Redesigning a nanobody against a Persicobacter HPt domain protein

The target is an HPt domain-containing protein from Persicobacter.

Target sequence: MIEKNTVRMIQPHSTITAPIQPNHFNIHLKLDRFCEEDLSLKKELTHLYRKSFIDFQMSFGNFLANKDYEAFRFLNHKLYSSFELLELHELKKTMSEAMEWFKDGNFDPAVQKELCQRVEKMCRQIIYELDQISQ

Starting nanobody, numbered sequentially along the chain: QVQLQESGGGLVQSGGSLRLSCAASRNISVFKRVGWYRQAPGNQRELVASISSGGSTIYVDSVKGRFTISRDIAENTVYLQMNSLNPEDTAVYYCKGVEIRGLDVTPYWGKGTQVTVSS

Modelled complex:
Amino acid sequence: MIEKNTVRMIQPHSTITAPIQPNHFNIHLKLDRFCEEDLSLKKELTHLYRKSFIDFQMSFGNFLANKDYEAFRFLNHKLYSSFELLELHELKKTMSEAMEWFKDGNFDPAVQKELCQRVEKMCRQIIYELDQISQ
Amino acid sequence: QVQLQESGGGLVQSGGSLRLSCAASRNISVFKRVGWYRQAPGNQRELVASISSGGSTIYVDSVKGRFTISRDIAENTVYLQMNSLNPEDTAVYYCKGVEIRGLDVTPYWGKGTQVTVSS
Repeated sequence: MIEKNTVRMIQPHSTITAPIQPNHFNIHLKLDRFCEEDLSLKKELTHLYRKSFIDFQMSFGNFLANKDYEAFRFLNHKLYSSFELLELHELKKTMSEAMEWFKDGNFDPAVQKELCQRVEKMCRQIIYELDQISQ
Repeated sequence: QVQLQESGGGLVQSGGSLRLSCAASRNISVFKRVGWYRQAPGNQRELVASISSGGSTIYVDSVKGRFTISRDIAENTVYLQMNSLNPEDTAVYYCKGVEIRGLDVTPYWGKGTQVTVSS
């Protein structure tokens, strides 16, 4: 039996509405592999990552809007181990594209908008999956 | 860098007891959690018990009532008291410490100690 309960009504911010998928990133499996049945550790890491991805979602757009390369680099470095542990390949690729956007110096607004939309969408999904673990 | 070293393994008869020790090279309180895991040949490594920095404990069902995890902060050591052992408890036992510094989550593993329970 397929459970189709969505939490689409719980969205932190929405300029573009996209459907929430139950396990697009399979965050619960990545945490299970690291925590190896230690459910208390899983709970602690879930809360840690939830807070960090909420902060990331809010910070990424601001750093690109302000062309703040140093803040972006620090943010990317800070989250590196999180991207690795959760195997967030799409997000790592997007951060690399944002790095290129900063480095080429043209600051193309169409690229900026597309990068920010991608990050917002992925973070909403990641936070949703983390919420399902901690609730 | 933190090192963990297990000791106290060995051969014991069914129904017997052993106490495993996991000694840390630094203050054991740096770990958010310390856990005991075991792996028998051909099997996946599995959790046995863990203890948080605040002292809360978890046990898997197969060891509840028989095993006790504890720590001694003064000795920088986490213990696993194993009672009423049976042959299915035969495995290499590993200590795992997890340090959390900001967003950096780092596991540390000992090299393991063999526990063999004979019938």

All structures and outcomes here are model predictions, and none has been checked by experiment.

The first trial, I58Q in CDR2, left computed binding about the same. Ile58 had rested against the target's Ser40, and glutamine hydrogen-bonded to it instead, while the nanobody's Arg33 lost its own bond to that serine. The changes may have cancelled out, and the starting design was retained.

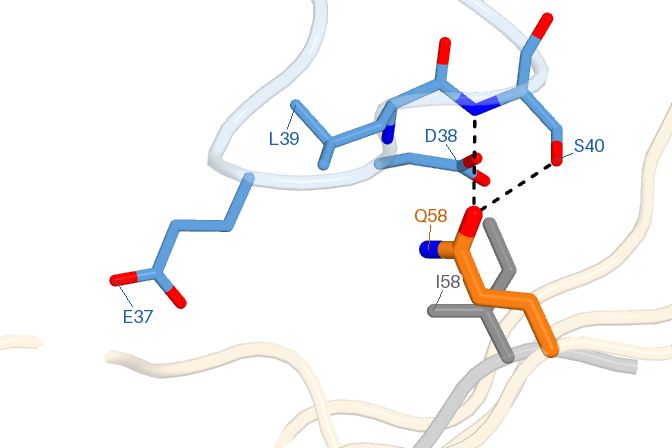
I58Q near the target's Asp38 and Ser40, with the old side chain gray, the new one orange and target residues blue. Dashes in these pictures mark polar contacts in a single prediction; the text goes by what most predictions agree on, which may be fewer bonds.

Combining R33Y in CDR1 with S52D and I58Q in CDR2 raised computed binding. Arg33 had formed a salt bridge with the target's Asp38. Tyrosine gave that up, laying its broad ring against the target's Ser40, Leu41 and Glu44 and hydrogen-bonding to the Ser40 backbone. Gln58 now bonded to Asp38, perhaps replacing arginine as its partner. The nanobody's position 52 had no lasting contact before or after, and its Lys32 lost packing against Glu44. No single substitution could be credited, and all three entered the best design so far.

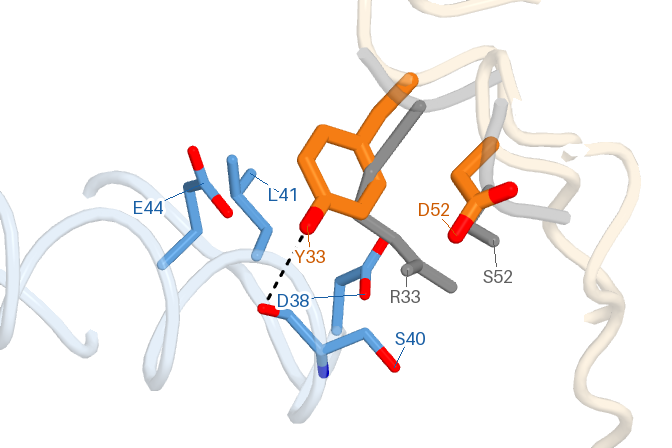
R33Y and S52D, with the target's Asp38, Ser40, Leu41 and Glu44.

D104H, in CDR3, made no real difference in silico. Like aspartate, histidine hydrogen-bonded to the target's Ser81, and it added some packing there. The bond evidently did not need a negative charge. Asp104 stayed.

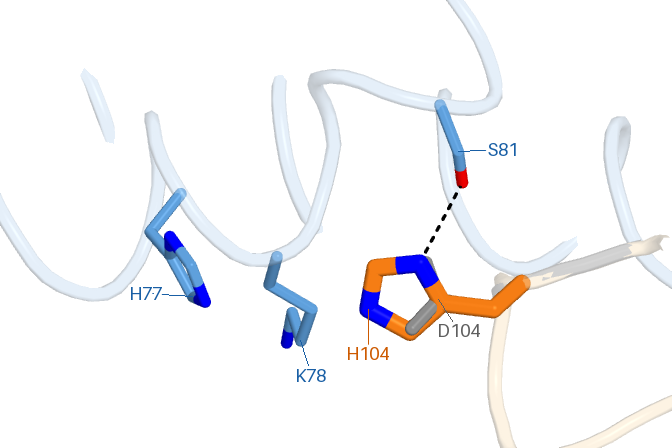
D104H beside the target's His77, Lys78 and Ser81.

With V98F in CDR3, computed binding went down sharply. Both side chains touched the target's Phe34 and Leu41, but with phenylalanine the nanobody's Lys96 lost its bond to the Phe34 backbone. Its Val105 also parted from the target's Leu85, and its Leu47 from Asp38. The ring was probably too bulky for a spot that valine already filled.

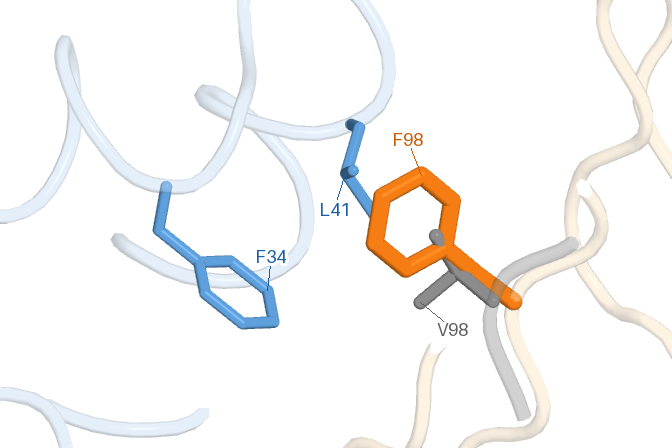
V98F with the target's Phe34 and Leu41.

The CDR3 substitutions V98A, L103F and V105S together were strongly disfavored by the calculation, which could not place the nanobody reliably. Val98 and Val105 had covered the target's hydrophobic Phe34, Leu41, Leu45 and Leu85, while Leu103 lay against its Leu48 and Leu79. Shrinking both valines plausibly weakened that cover, though the larger residue at 103 may have contributed.

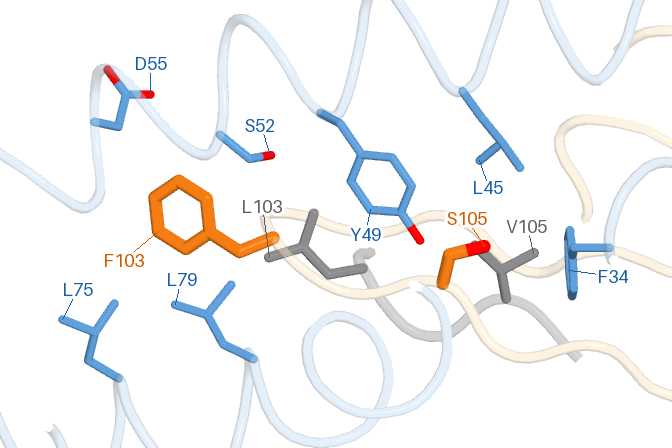
L103F and V105S, with target residues including Phe34, Leu45, Tyr49 and Leu79.

P107A, also in CDR3, outperformed the best design so far in silico. Alanine kept proline's contact with the target's Phe34, and the nanobody's Lys32 and Ile100 gained packing against the target's Glu44. Removing proline's rigid ring may have let the loop settle more comfortably. Ala107 was carried forward.

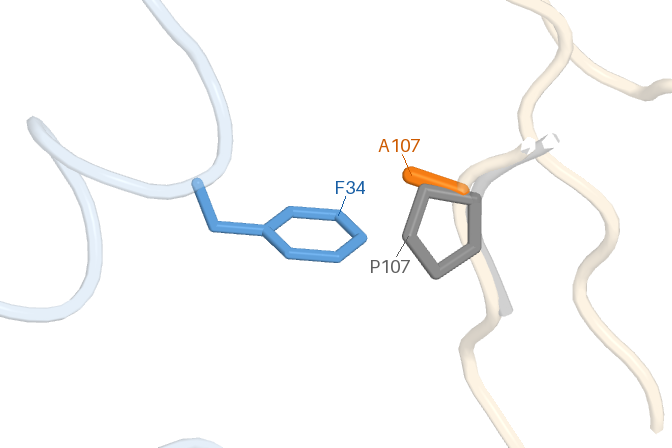
P107A next to the target's Phe34.

Computed binding fell steeply with V105G in CDR3. Valine had nestled among the target's Phe34, Leu45 and Leu85, whereas glycine only grazed Phe34 and Leu85. The nanobody's Lys32 and Ile100 lost their packing on the target's Glu44. New contacts, including a salt bridge from its Lys96 to the target's Glu36, apparently could not make up for leaving the hydrophobic patch exposed.

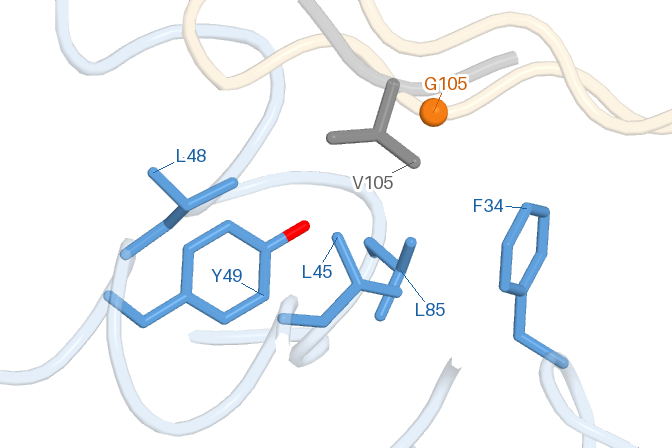
V105G facing the target's Phe34, Leu45 and Leu85.

A trial of V34M in CDR1, S56G in CDR2 and E99R in CDR3 left computed binding level. None of these positions held a persistent contact with the target in either form, which probably explained the indifference. None of the substitutions was kept.

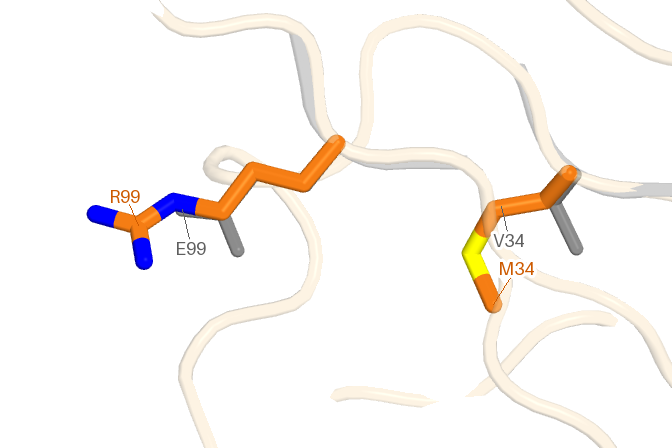
V34M and E99R, with no target residue near enough to draw.

Y33L in CDR1, S50Y in CDR2 and K96M in CDR3 together underperformed badly in silico, yielding no dependable model of the complex. Tyr33 had hydrogen-bonded to the target's Ser40 backbone and Glu44, Ser50 to its Asp38, and Lys96 to its Phe34 backbone. Leucine and methionine lack the polar groups for those bonds, and tyrosine is much larger than serine, so any of the three could have been responsible.

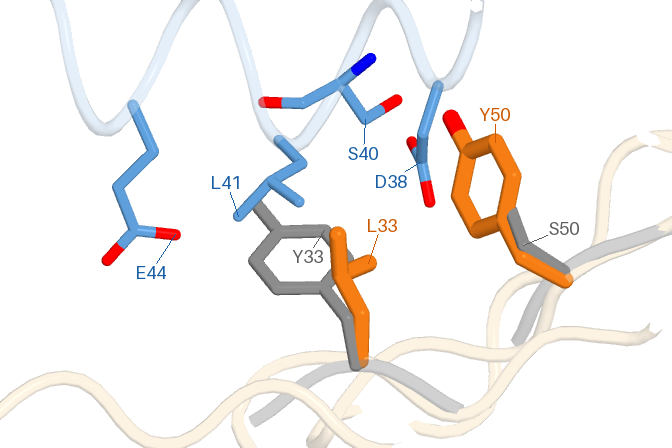
Y33L and S50Y laid onto the earlier design's pose, near the target's Asp38, Ser40, Leu41 and Glu44.

The calculation was indifferent to V30I in CDR1. Neither side chain stayed in touch with the target, so the extra carbon presumably had nothing to gain. Val30 remained.

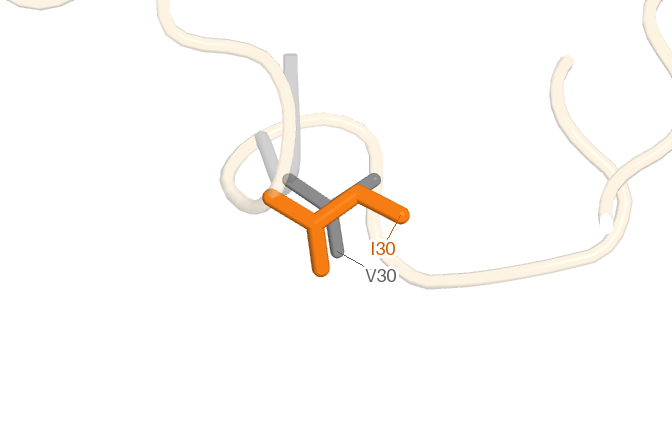
V30I, with no target residue close enough to show.

Tried alone, E99R in CDR3 hardly moved computed binding. It reversed a charge, but neither glutamate nor arginine engaged the target consistently, and the substitution was not adopted.

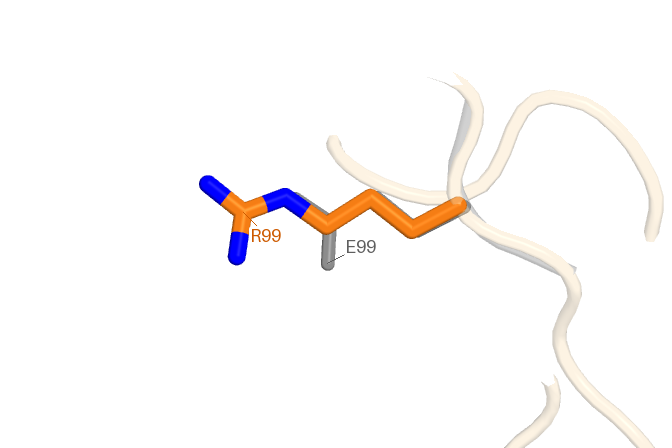
E99R, with no target residue within drawing range.

K32Y in CDR1 was heavily disfavored by the calculation. Lys32 had formed a salt bridge with the target's Glu44. Tyrosine still touched and hydrogen-bonded to that glutamate, but offered no positive charge. The nanobody's Tyr33 also lost its bond to Glu44, and Ile100 its packing there, suggesting that lysine helped hold this whole cluster together.

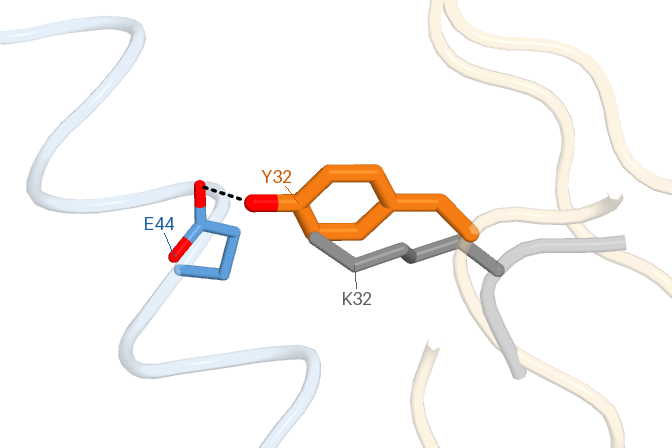
K32Y with the target's Glu44.

Y33P in CDR1, with G102Y and V105L in CDR3, sent computed binding far down. Proline kept only the contact with the target's Leu41, losing tyrosine's bonds to Ser40 and Glu44. Tyr102, like the glycine before it, just brushed the target's Leu48. Leu105 kept valine's partners and also reached the target's Tyr49. The losses at position 33 were a likely cause, but the trial could not separate the three substitutions.

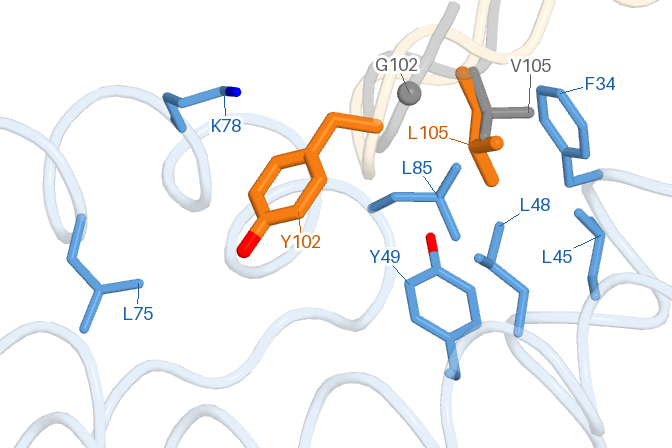
V105L and G102Y, with target residues including Phe34, Leu45, Leu48, Tyr49 and Leu85.

The combination of Y33S in CDR1, S50E in CDR2 and V105T in CDR3 underperformed by a wide margin in silico. Ser33 hydrogen-bonded to the target's Asp38 but lost tyrosine's packing. Glu50 replaced a hydrogen bond to Asp38 with a nearby negative charge, which probably repelled it. The more polar Thr105 kept the target's Phe34 and Leu45 but lost Leu85. Each substitution may have added to the drop.

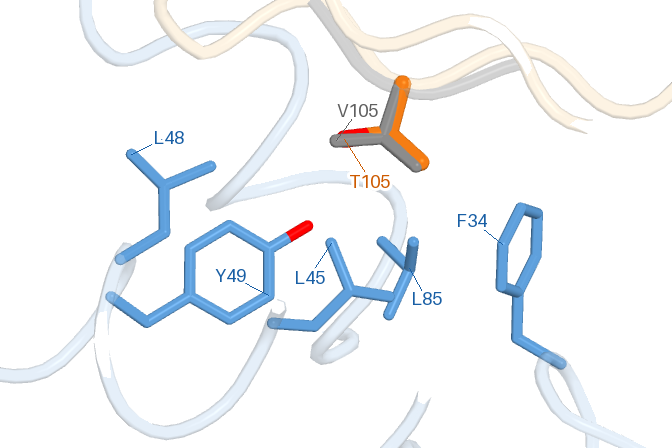
V105T near the target's Phe34, Leu45 and Leu85.

Computed binding held steady with L103S in CDR3. Leucine had leaned on the target's Leu48, Ser52, Lys78 and Leu79. Serine traded that packing for a hydrogen bond to the target's Ser52, while its backbone kept a bond to Ser81 and added one to Ser82. Polar contacts seemed able to stand in for hydrophobic ones here, but without a gain Leu103 stayed.

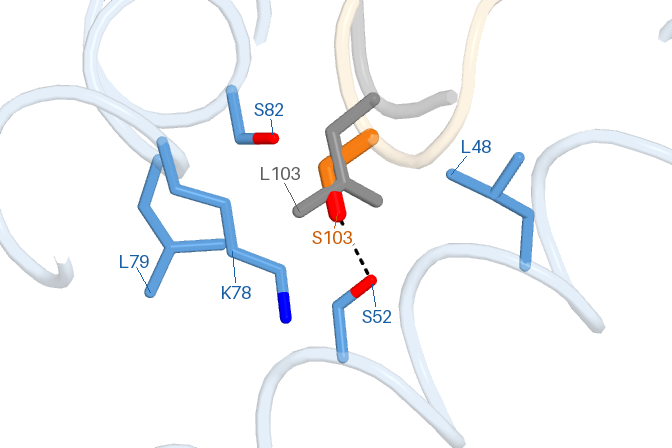
L103S among the target's Leu48, Ser52, Lys78, Leu79 and Ser82.

A107Y in CDR3 lowered computed binding greatly. Tyrosine touched the target's Phe34 as alanine had, but the nanobody's Lys32 and Tyr33 lost their polar links to the target's Glu44, and its Tyr37 lost a bond to the Glu36 backbone. The large ring may have shifted the nanobody, consistent with alanine having also beaten proline here.

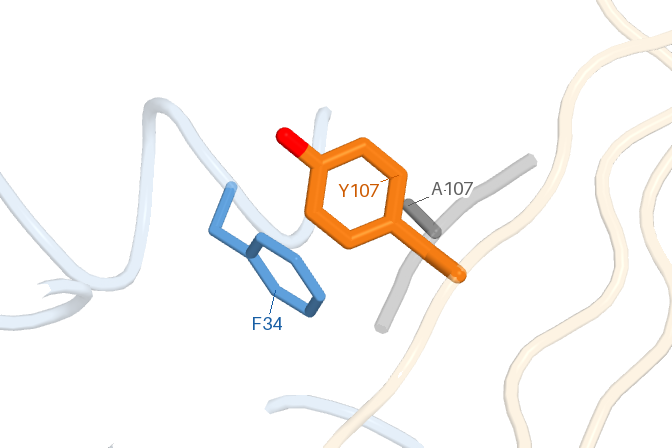
A107Y alongside the target's Phe34.

D104S in CDR3 was neither favored nor disfavored by the calculation. Serine lost aspartate's hydrogen bond to the target's Ser81 and scarcely touched it, so that bond probably contributed little. Asp104 was retained.

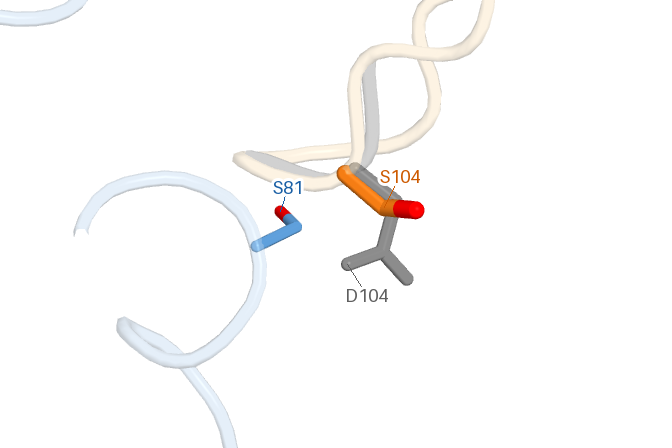
D104S near the target's Ser81.

The best design overall carried R33Y, S52D, I58Q and P107A. It far outperformed the starting nanobody in silico, with a confidently predicted interface.

Final sequence: QVQLQESGGGLVQSGGSLRLSCAASRNISVFKYVGWYRQAPGNQRELVASIDSGGSTQYVDSVKGRFTISRDIAENTVYLQMNSLNPEDTAVYYCKGVEIRGLDVTAYWGKGTQVTVSS

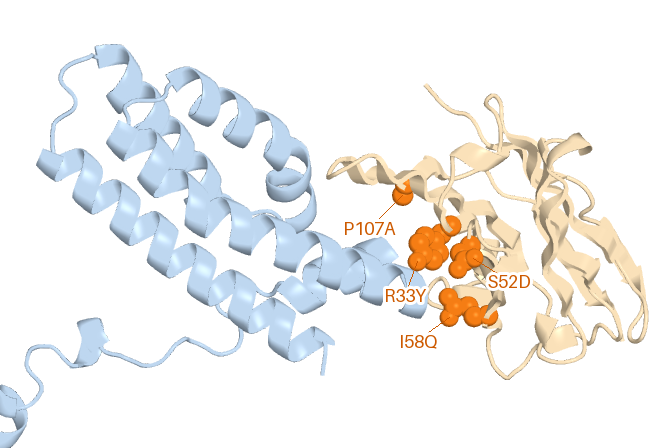
The final complex, with the target pale blue, the nanobody pale orange and the side chains that differ from the start as orange spheres.

The predictions favored compact, nonpolar side chains over the target's Phe34 and its neighboring leucines: valine at nanobody positions 98 and 105, and alanine at 107. Aromatic rings at 98 or 107 were strongly disfavored, as was removing the side chain at 105.

Along the target's acidic stretch, the calculation favored a positive Lys32 against Glu44, with Tyr33 beside it supplying packing and hydrogen bonds. The nanobody's Ser50 and Gln58 gave the target's Asp38 neutral partners, Lys96 bonded to the Phe34 backbone, and the framework's Tyr37, Arg45, Leu47 and Trp109 held the target's loop around Glu36. The evidence for positions 33, 50 and 96 came only from combined substitutions, and those framework residues were never varied. Positions 30, 99, 103 and 104 tolerated the single substitutions tried. On these predictions, a binder should avoid crowding or uncovering the Phe34 patch, removing the positive charge at Glu44, and probably placing an acid beside Asp38.